Side-chain swaps in a minibinder for a Vibrio HPt domain

The target is an HPt domain-containing protein from Vibrio.

Target sequence: MLVLNPKALDKMKTDVGEAHLPVLLECFIGELEEYIVLLNRTDNSDKICADISHSLKSSAASFGADALLQIAIQIDTAVKRNQTICSQKTKAKLIASLESTLAEYQRYL

Starting binder sequence: SEEEEEKIREFLERLLSNIDEFFAEIIELLREGGLEEARDYAEEKREKTKDSFVRRRLEYMIVLIAKLIEEEEEQ

Predicted starting complex, target first:
Amino acid sequence: MLVLNPKALDKMKTDVGEAHLPVLLECFIGELEEYIVLLNRTDNSDKICADISHSLKSSAASFGADALLQIAIQIDTAVKRNQTICSQKTKAKLIASLESTLAEYQRYL
Amino acid sequence: SEEEEEKIREFLERLLSNIDEFFAEIIELLREGGLEEARDYAEEKREKTKDSFVRRRLEYMIVLIAKLIEEEEEQ
């Protein structure tokens, strides 16, 4: 499972033009930073995990963040099945994936 | 270029995936060639929304529309 899928970034360059890719990457980095902040608040809830996971399905897919996308899909699926979804272990896994994804896209930019 | 703008519109549509009715309105404004109108509408919605996730998607739109406006002014 790739943290950054170069084929997806190549496709994005084709779709939006290479000149626009840096500004989109800045937006994605900002999205990841905000989600890390939201998840680290003391008022964490299953709703925050669910909302972040739902939102990541489209953005992580678009940017090729495949490892992050898989975690987002797992959490979103658990929400649809009315399962308890944001155990301490699950939240830590999501935060760790967000942090590693953020670092990789920052280095790419 | 017109091809570049169309590809950017298609990318935004995929990223937004029918999230909200006012995203559809912004996309329609972009198709009509009203870049500044679409930007103004998107900025208004960003200021008024209380939903962080909606605001984040509006940021993608505002940034790309601003780049398209800048490119037209350079011609």

All structures and changes in binding described here are computed, and none has been measured.

The first design changes binder glutamate 4 to serine, phenylalanine 11 to aspartate, arginine 14 to methionine and lysine 67 to arginine, and is expected to be a far weaker binder. It yields no reliable complex. In the parent sequence, helix 1 places Phe11 against target Met12, Val16 and Leu24, while Glu4 hydrogen-bonds to target His20. Putting a charge on that hydrophobic patch is a likely cause, although the swaps are not separated.

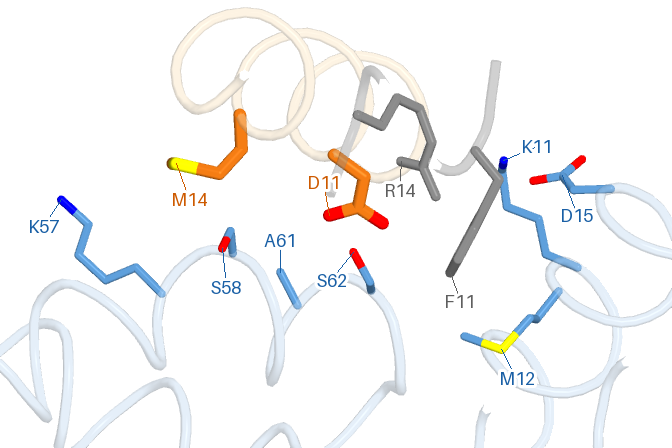
Phenylalanine 11 to aspartate and arginine 14 to methionine, overlaid on the parent's pose near target Lys11, Met12 and Asp15, with old side chains gray, new ones orange and target residues blue. Here and below, any dashes link polar atoms that lie close in one sampled model; only those that persist from model to model count as bonds in the text.

Swapping phenylalanine 53 to leucine and arginine 57 to leucine, both in binder helix 4, sends computed binding sharply down. Again the placement is uncertain. The parent's Phe53 lies against target Tyr35, Asp51, Ile52 and Ser55, and its Arg57 forms a salt bridge with target Glu31 and hydrogen bonds with Ser55 and Ser58. Leucine cannot supply these polar bonds, though either swap may be responsible.

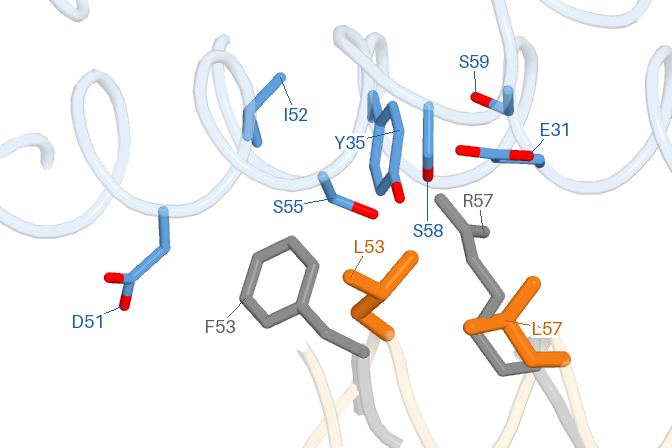
Phenylalanine 53 to leucine and arginine 57 to leucine, overlaid on the parent's pose near target Glu31, Tyr35 and Ser55.

With binder lysine 7 to arginine and arginine 57 to histidine, predicted affinity decreases. No dependable pose emerges. Position 7, which meets target Asp15 in the parent, keeps its charge, whereas histidine is shorter than arginine and mostly neutral. Losing the salt bridge to target Glu31 may matter in this background.

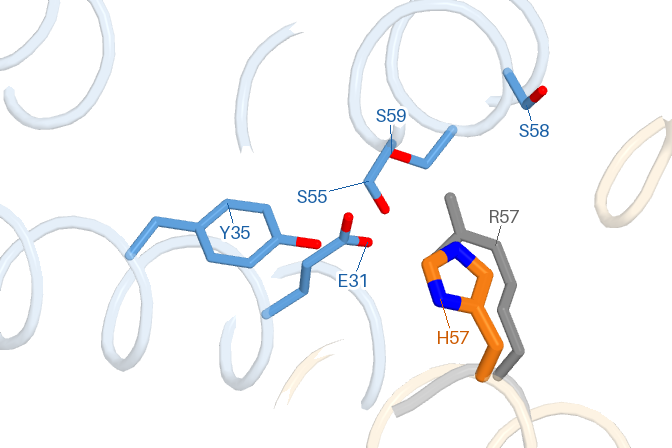
Arginine 57 to histidine, with target Glu31, Ser55 and Ser58.

Changing isoleucine 19 to glutamine in a binder loop is predicted to be helpful, and this design becomes the parent sequence. Neither residue makes a lasting contact with the target, so the contacts do not explain the gain.

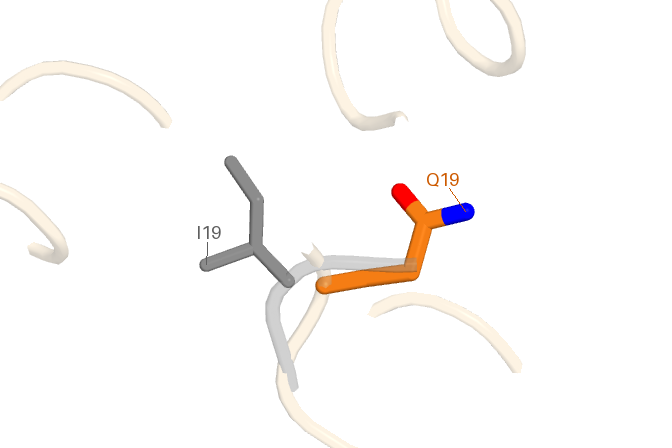
Isoleucine 19 to glutamine, with no target residue near enough to be drawn.

A design with phenylalanine 53 to lysine, valine 63 to methionine, lysine 67 to tyrosine and glutamate 71 to serine, all in helix 4, ranks far lower. Its pose is unresolved. In the parent, Val63 sits against target Val23 and Cys27, and Lys67 and Glu71 meet target His20. A charge replacing the Phe53 ring beside target Tyr35 and Ile52 is one of several possible causes.

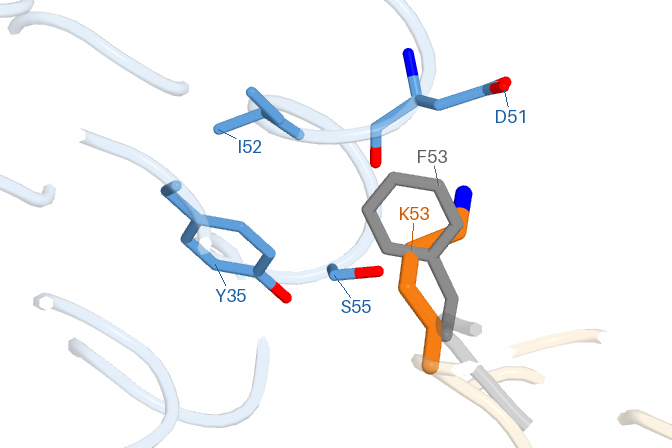
Phenylalanine 53 to lysine, with target Tyr35, Asp51, Ile52 and Ser55.

Computed binding goes up with leucine 15 to methionine in helix 1 and asparagine 18 to glycine in the following loop, and both are carried forward. Met15 keeps the backbone hydrogen bond to target Ser58 and the contact with Ser59, and also reaches Ser62. Gly18 gives up a hydrogen bond to target His54, while binder Gln19 gains one to target Ser58. Binder Arg57 loses its salt bridge to target Glu31. Either methionine's reach or glycine's backbone freedom could account for the gain.

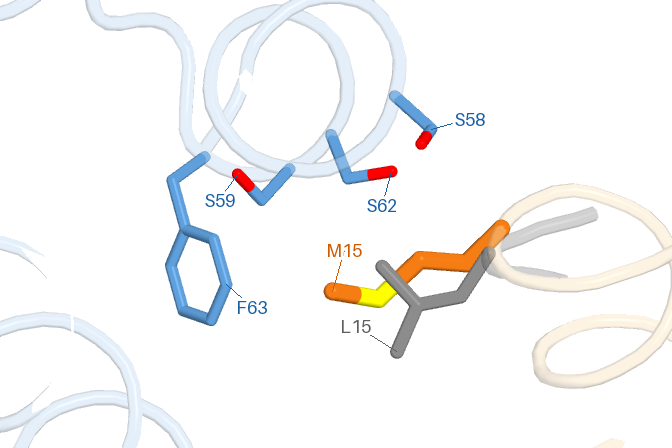
Leucine 15 to methionine, with target Ser58, Ser59, Ser62 and Phe63.

Combining isoleucine 8 to valine, alanine 24 to glutamine, serine 52 to valine and arginine 57 to histidine gives what is expected to be a stronger binder, and it becomes the parent. In helix 4, Val52 rests on target Glu34 and Leu38, which serine only grazed, so added nonpolar contact is a plausible contributor. Val8 loosens its contact with target Val16, and Gln24 makes no steady contact. His57 only brushes target Ser55 here. It may be tolerated this time because the arginine had already lost its salt bridge.

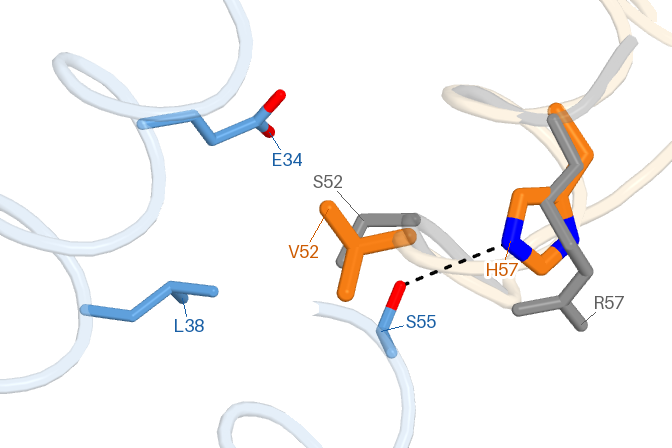
Serine 52 to valine and arginine 57 to histidine, with target Glu34, Leu38 and Ser55.

Predicted affinity increases with binder arginine 9 to isoleucine and phenylalanine 53 to proline, and both swaps are kept. Position 9 has no steady target contact before or after. Pro53 retains target Tyr35, Asp51 and Ile52 but gives up Ile48 and Ser55, while binder Val52 and Arg56 now also meet Tyr35. Proline often suits the start of a helix, and its compact ring may let its neighbors approach, although its effect is not isolated.

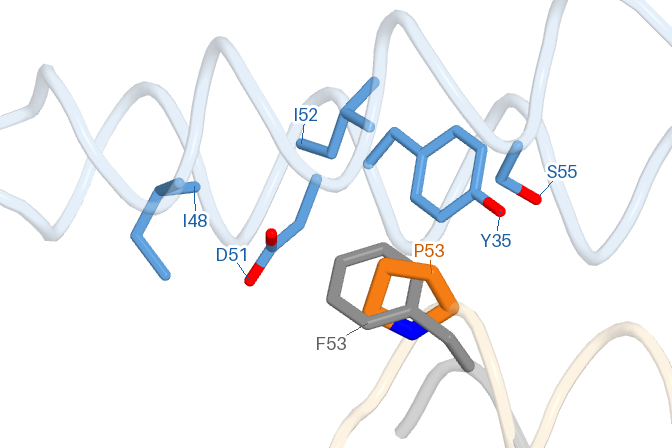
Phenylalanine 53 to proline, with target Tyr35, Ile48, Asp51, Ile52 and Ser55.

Swapping glutamate 71 to asparagine in helix 4 leaves computed binding about the same, and the parent stays. The shorter side chain loses the hydrogen bond to target His20, but binder Glu4 forms one instead, which may compensate.

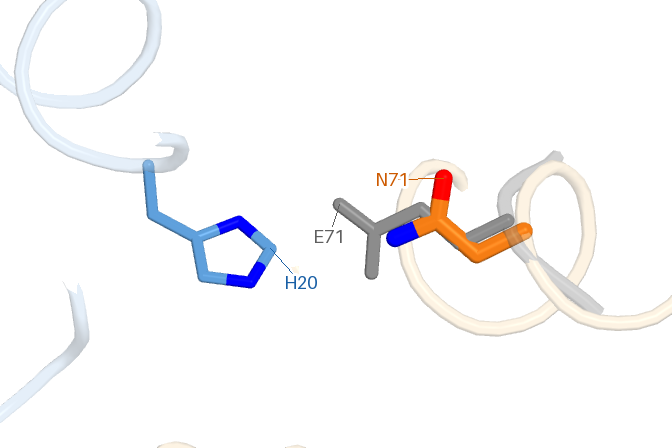
Glutamate 71 to asparagine, with target His20.

On its own, lysine 7 to arginine in helix 1 is predicted to be harmless, and is not retained. Lysine only skims target Thr14 and Asp15, whereas arginine lies against Asp15. That closer contact appears to add little.

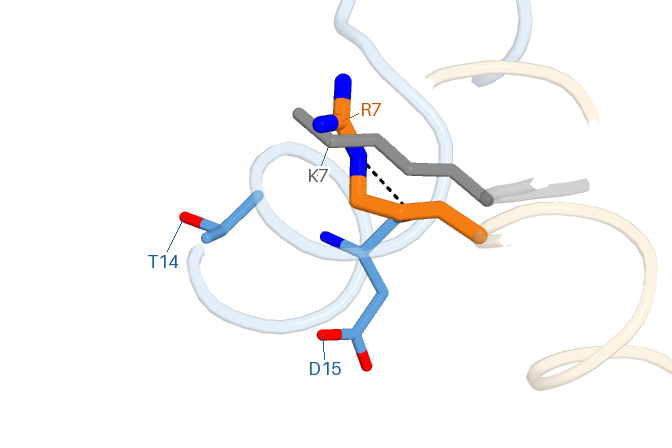
Lysine 7 to arginine, with target Thr14 and Asp15.

Changing tyrosine 60 to threonine in helix 4 is predicted to be harmful, so the tyrosine stays. Its ring covers target Cys27, Phe28, Glu31 and Phe63, and it hydrogen-bonds to Glu31. Threonine keeps only the Cys27 contact. This site appears to need a large side chain that fills the hydrophobic surface and offers a polar tip.

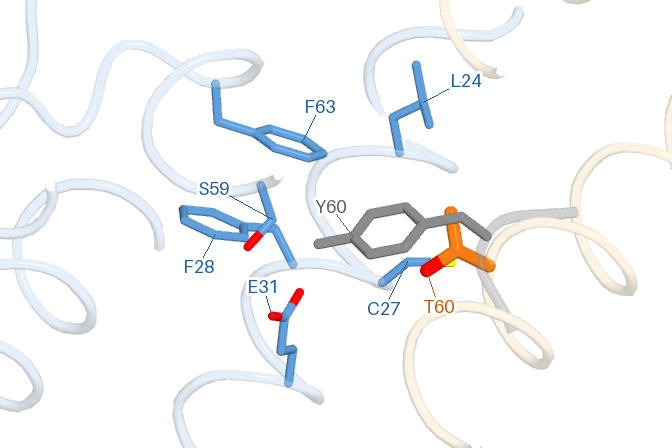
Tyrosine 60 to threonine, with target Cys27, Phe28, Glu31 and Phe63.

One turn along the helix, leucine 64 to tyrosine ranks level with the parent, which is retained. Leucine contacts target His20 and Leu24, and tyrosine only His20. New contacts from binder Val8 to target Val16 and from binder Phe11 to target Phe63 may offset the loss.

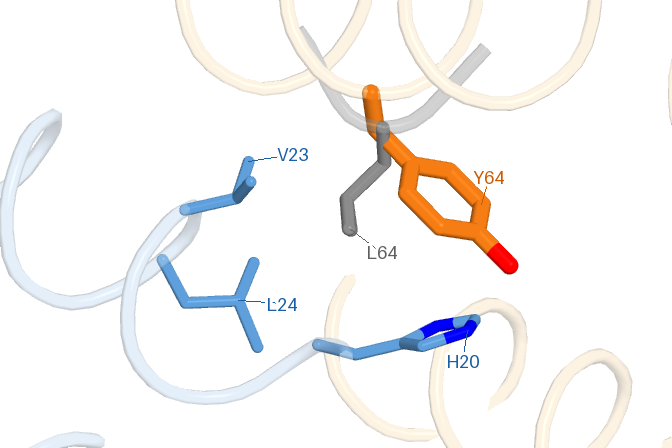
Leucine 64 to tyrosine, with target His20, Val23 and Leu24.

Computed binding goes down with methionine 15 to alanine in helix 1, and the swap is dropped. Methionine rests on target Ser59, whereas alanine makes no lasting contact. Binder Val52 also loses target Glu34 and Leu38. A methyl group is probably too short to bridge the gap to the target here.

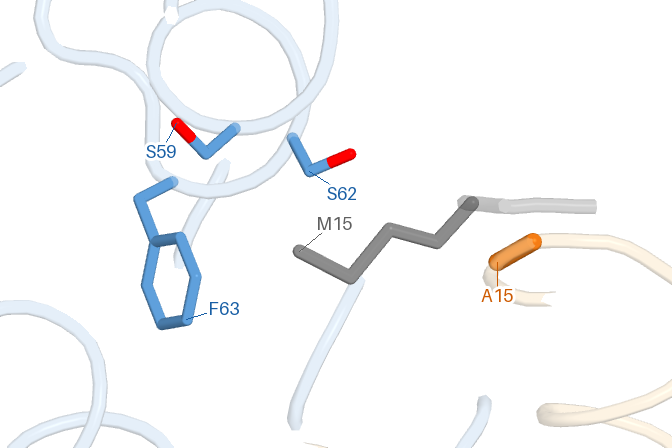
Methionine 15 to alanine, with target Ser59, Ser62 and Phe63.

Pairing binder lysine 7 to arginine with aspartate 20 to alanine leaves predicted affinity essentially unchanged, and the parent stands. Arg7, like lysine, only skims target Thr14 and Asp15, and loop position 20 has no steady target contact with either residue.

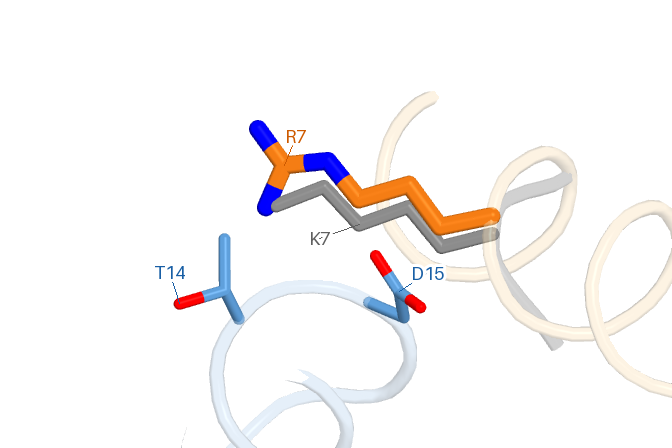
Lysine 7 to arginine, beside target Thr14 and Asp15.

The design with binder methionine 15 to arginine, aspartate 51 to glutamate, leucine 64 to glutamine and lysine 67 to glutamine ranks far below the parent. Arg15 loses target Ser59 and only grazes Ser58 and Ser62. Binder Glu51 no longer sits near the like charge of target Asp51, but binder Pro53 loses target Tyr35 and Ile52. Both glutamines still meet target His20, and Gln64 adds a hydrogen bond to it. The lost packing around positions 15 and 53 may outweigh these gains.

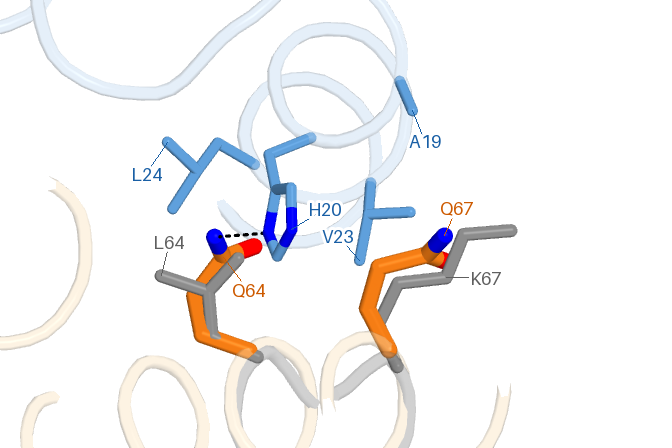
Leucine 64 to glutamine and lysine 67 to glutamine, with target His20, Val23 and Leu24.

Binder lysine 7 to arginine together with glycine 34 to arginine is predicted to be harmless, and neither is kept. Arg7 remains at the fringe of target Thr14 and Asp15, and loop position 34 makes no steady contact, so the added charge has no evident partner.

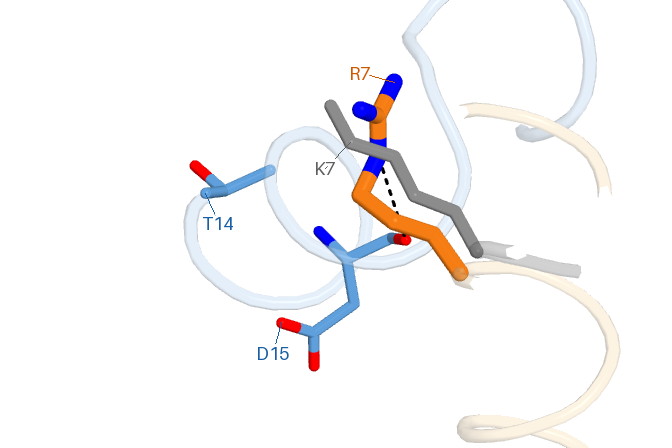
Lysine 7 to arginine, near target Thr14 and Asp15.

Predicted affinity decreases steeply with binder methionine 15 to isoleucine, proline 53 to glutamate, arginine 56 to tyrosine and leucine 64 to phenylalanine, so the parent stays. Tyr56 still touches target Glu31 and Glu34, but loses arginine's salt bridge to Glu34 and hydrogen bond to the Cys27 backbone. Glu53 trades target Tyr35, Asp51 and Ile52 for Ser55, and Phe64 only brushes target His20. Ile15 gains contacts with target Ser62 and Phe63, which suggests that the damage lies in helix 4, where the binder now offers less positive charge to an acidic surface.

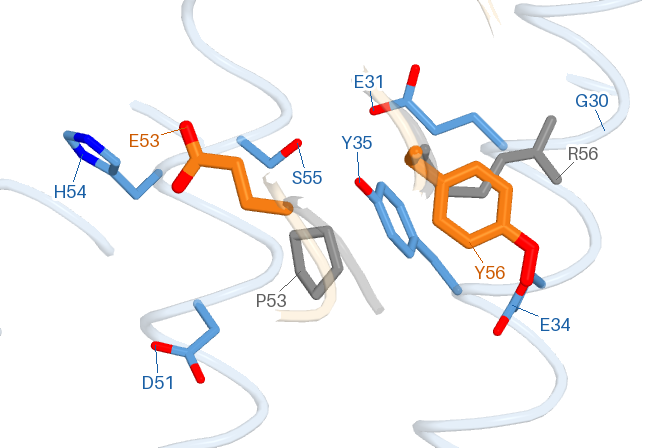
Arginine 56 to tyrosine and proline 53 to glutamate, with target Glu31, Glu34, Tyr35 and Asp51.

With binder lysine 7 to methionine and glutamine 19 to serine, computed binding holds steady, and the parent is unchanged. Met7 leans on target Val16, and Ser19 loses glutamine's glancing contact with target Ser58. Both positions appear peripheral.

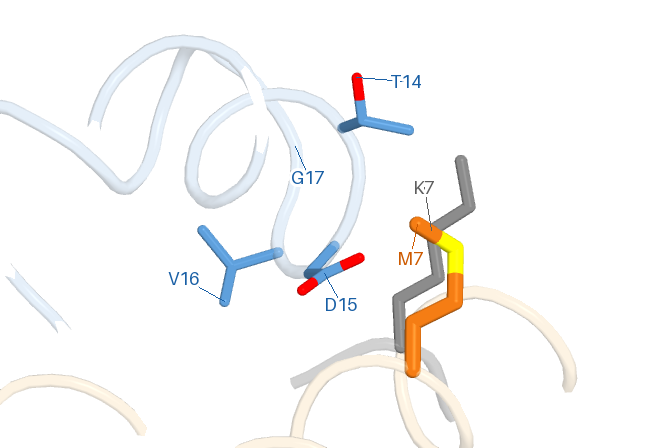
Lysine 7 to methionine, with target Thr14, Asp15 and Val16.

Swapping valine 52 to histidine and valine 63 to tryptophan in helix 4 is expected to give a much weaker binder. His52 hydrogen-bonds to target Glu34 and keeps Leu38 but loses Tyr35, while Trp63 keeps target Cys27 but loses Val23. Binder Arg56 also loses its bond to the target Cys27 backbone. One or both larger side chains may hold the helix away from the target.

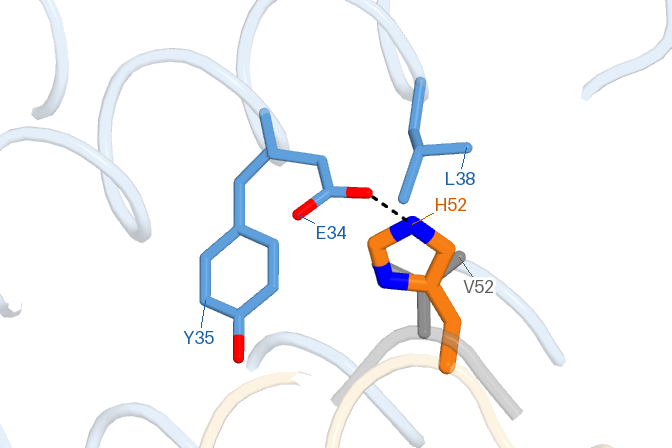
Valine 52 to histidine, with target Glu34, Tyr35 and Leu38.

The best design is therefore the parent established by arginine 9 to isoleucine and phenylalanine 53 to proline. It also carries Val8, Met15, Gly18, Gln19, Gln24, Val52 and His57. It ranks far higher than the starting binder, and its interface is predicted with confidence.

Final binder sequence: SEEEEEKVIEFLERMLSGQDEFFQEIIELLREGGLEEARDYAEEKREKTKDVPVRRHLEYMIVLIAKLIEEEEEQ

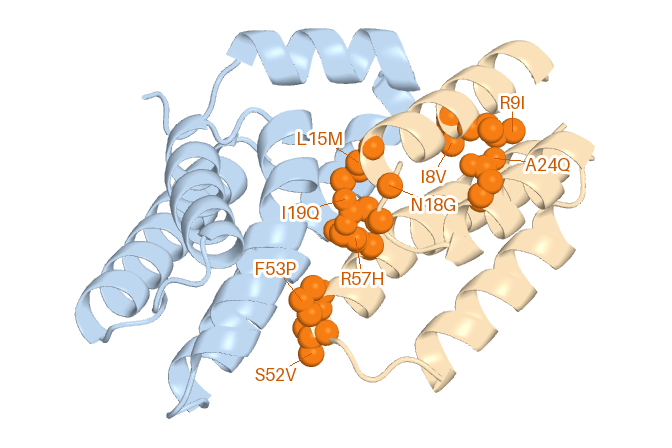
The final complex, with the target pale blue, the binder pale orange and side chains that differ from the start as orange spheres.

For this target, the predictions favor an interface carried by binder helices 1 and 4. The clearest evidence, from single swaps, supports a large aromatic side chain at Tyr60, against target Cys27, Phe28, Glu31 and Phe63, and a long nonpolar one at Met15, against target Ser59. Combined swaps suggest keeping Phe11 on target Met12, Val16 and Leu24, compact Val52 and Pro53 around target Tyr35, positively charged Arg56 beside target Glu34, and small Val63 on target Val23 and Cys27. Binder positions 7, 20, 34 and 71 tolerate the swaps tried, and position 64 accepts leucine or tyrosine. The predictions argue against shrinking positions 15 or 60 and, less certainly, against placing charges at 11, 15 or 53, removing the charge at 56, or adding bulky rings at 52 and 63.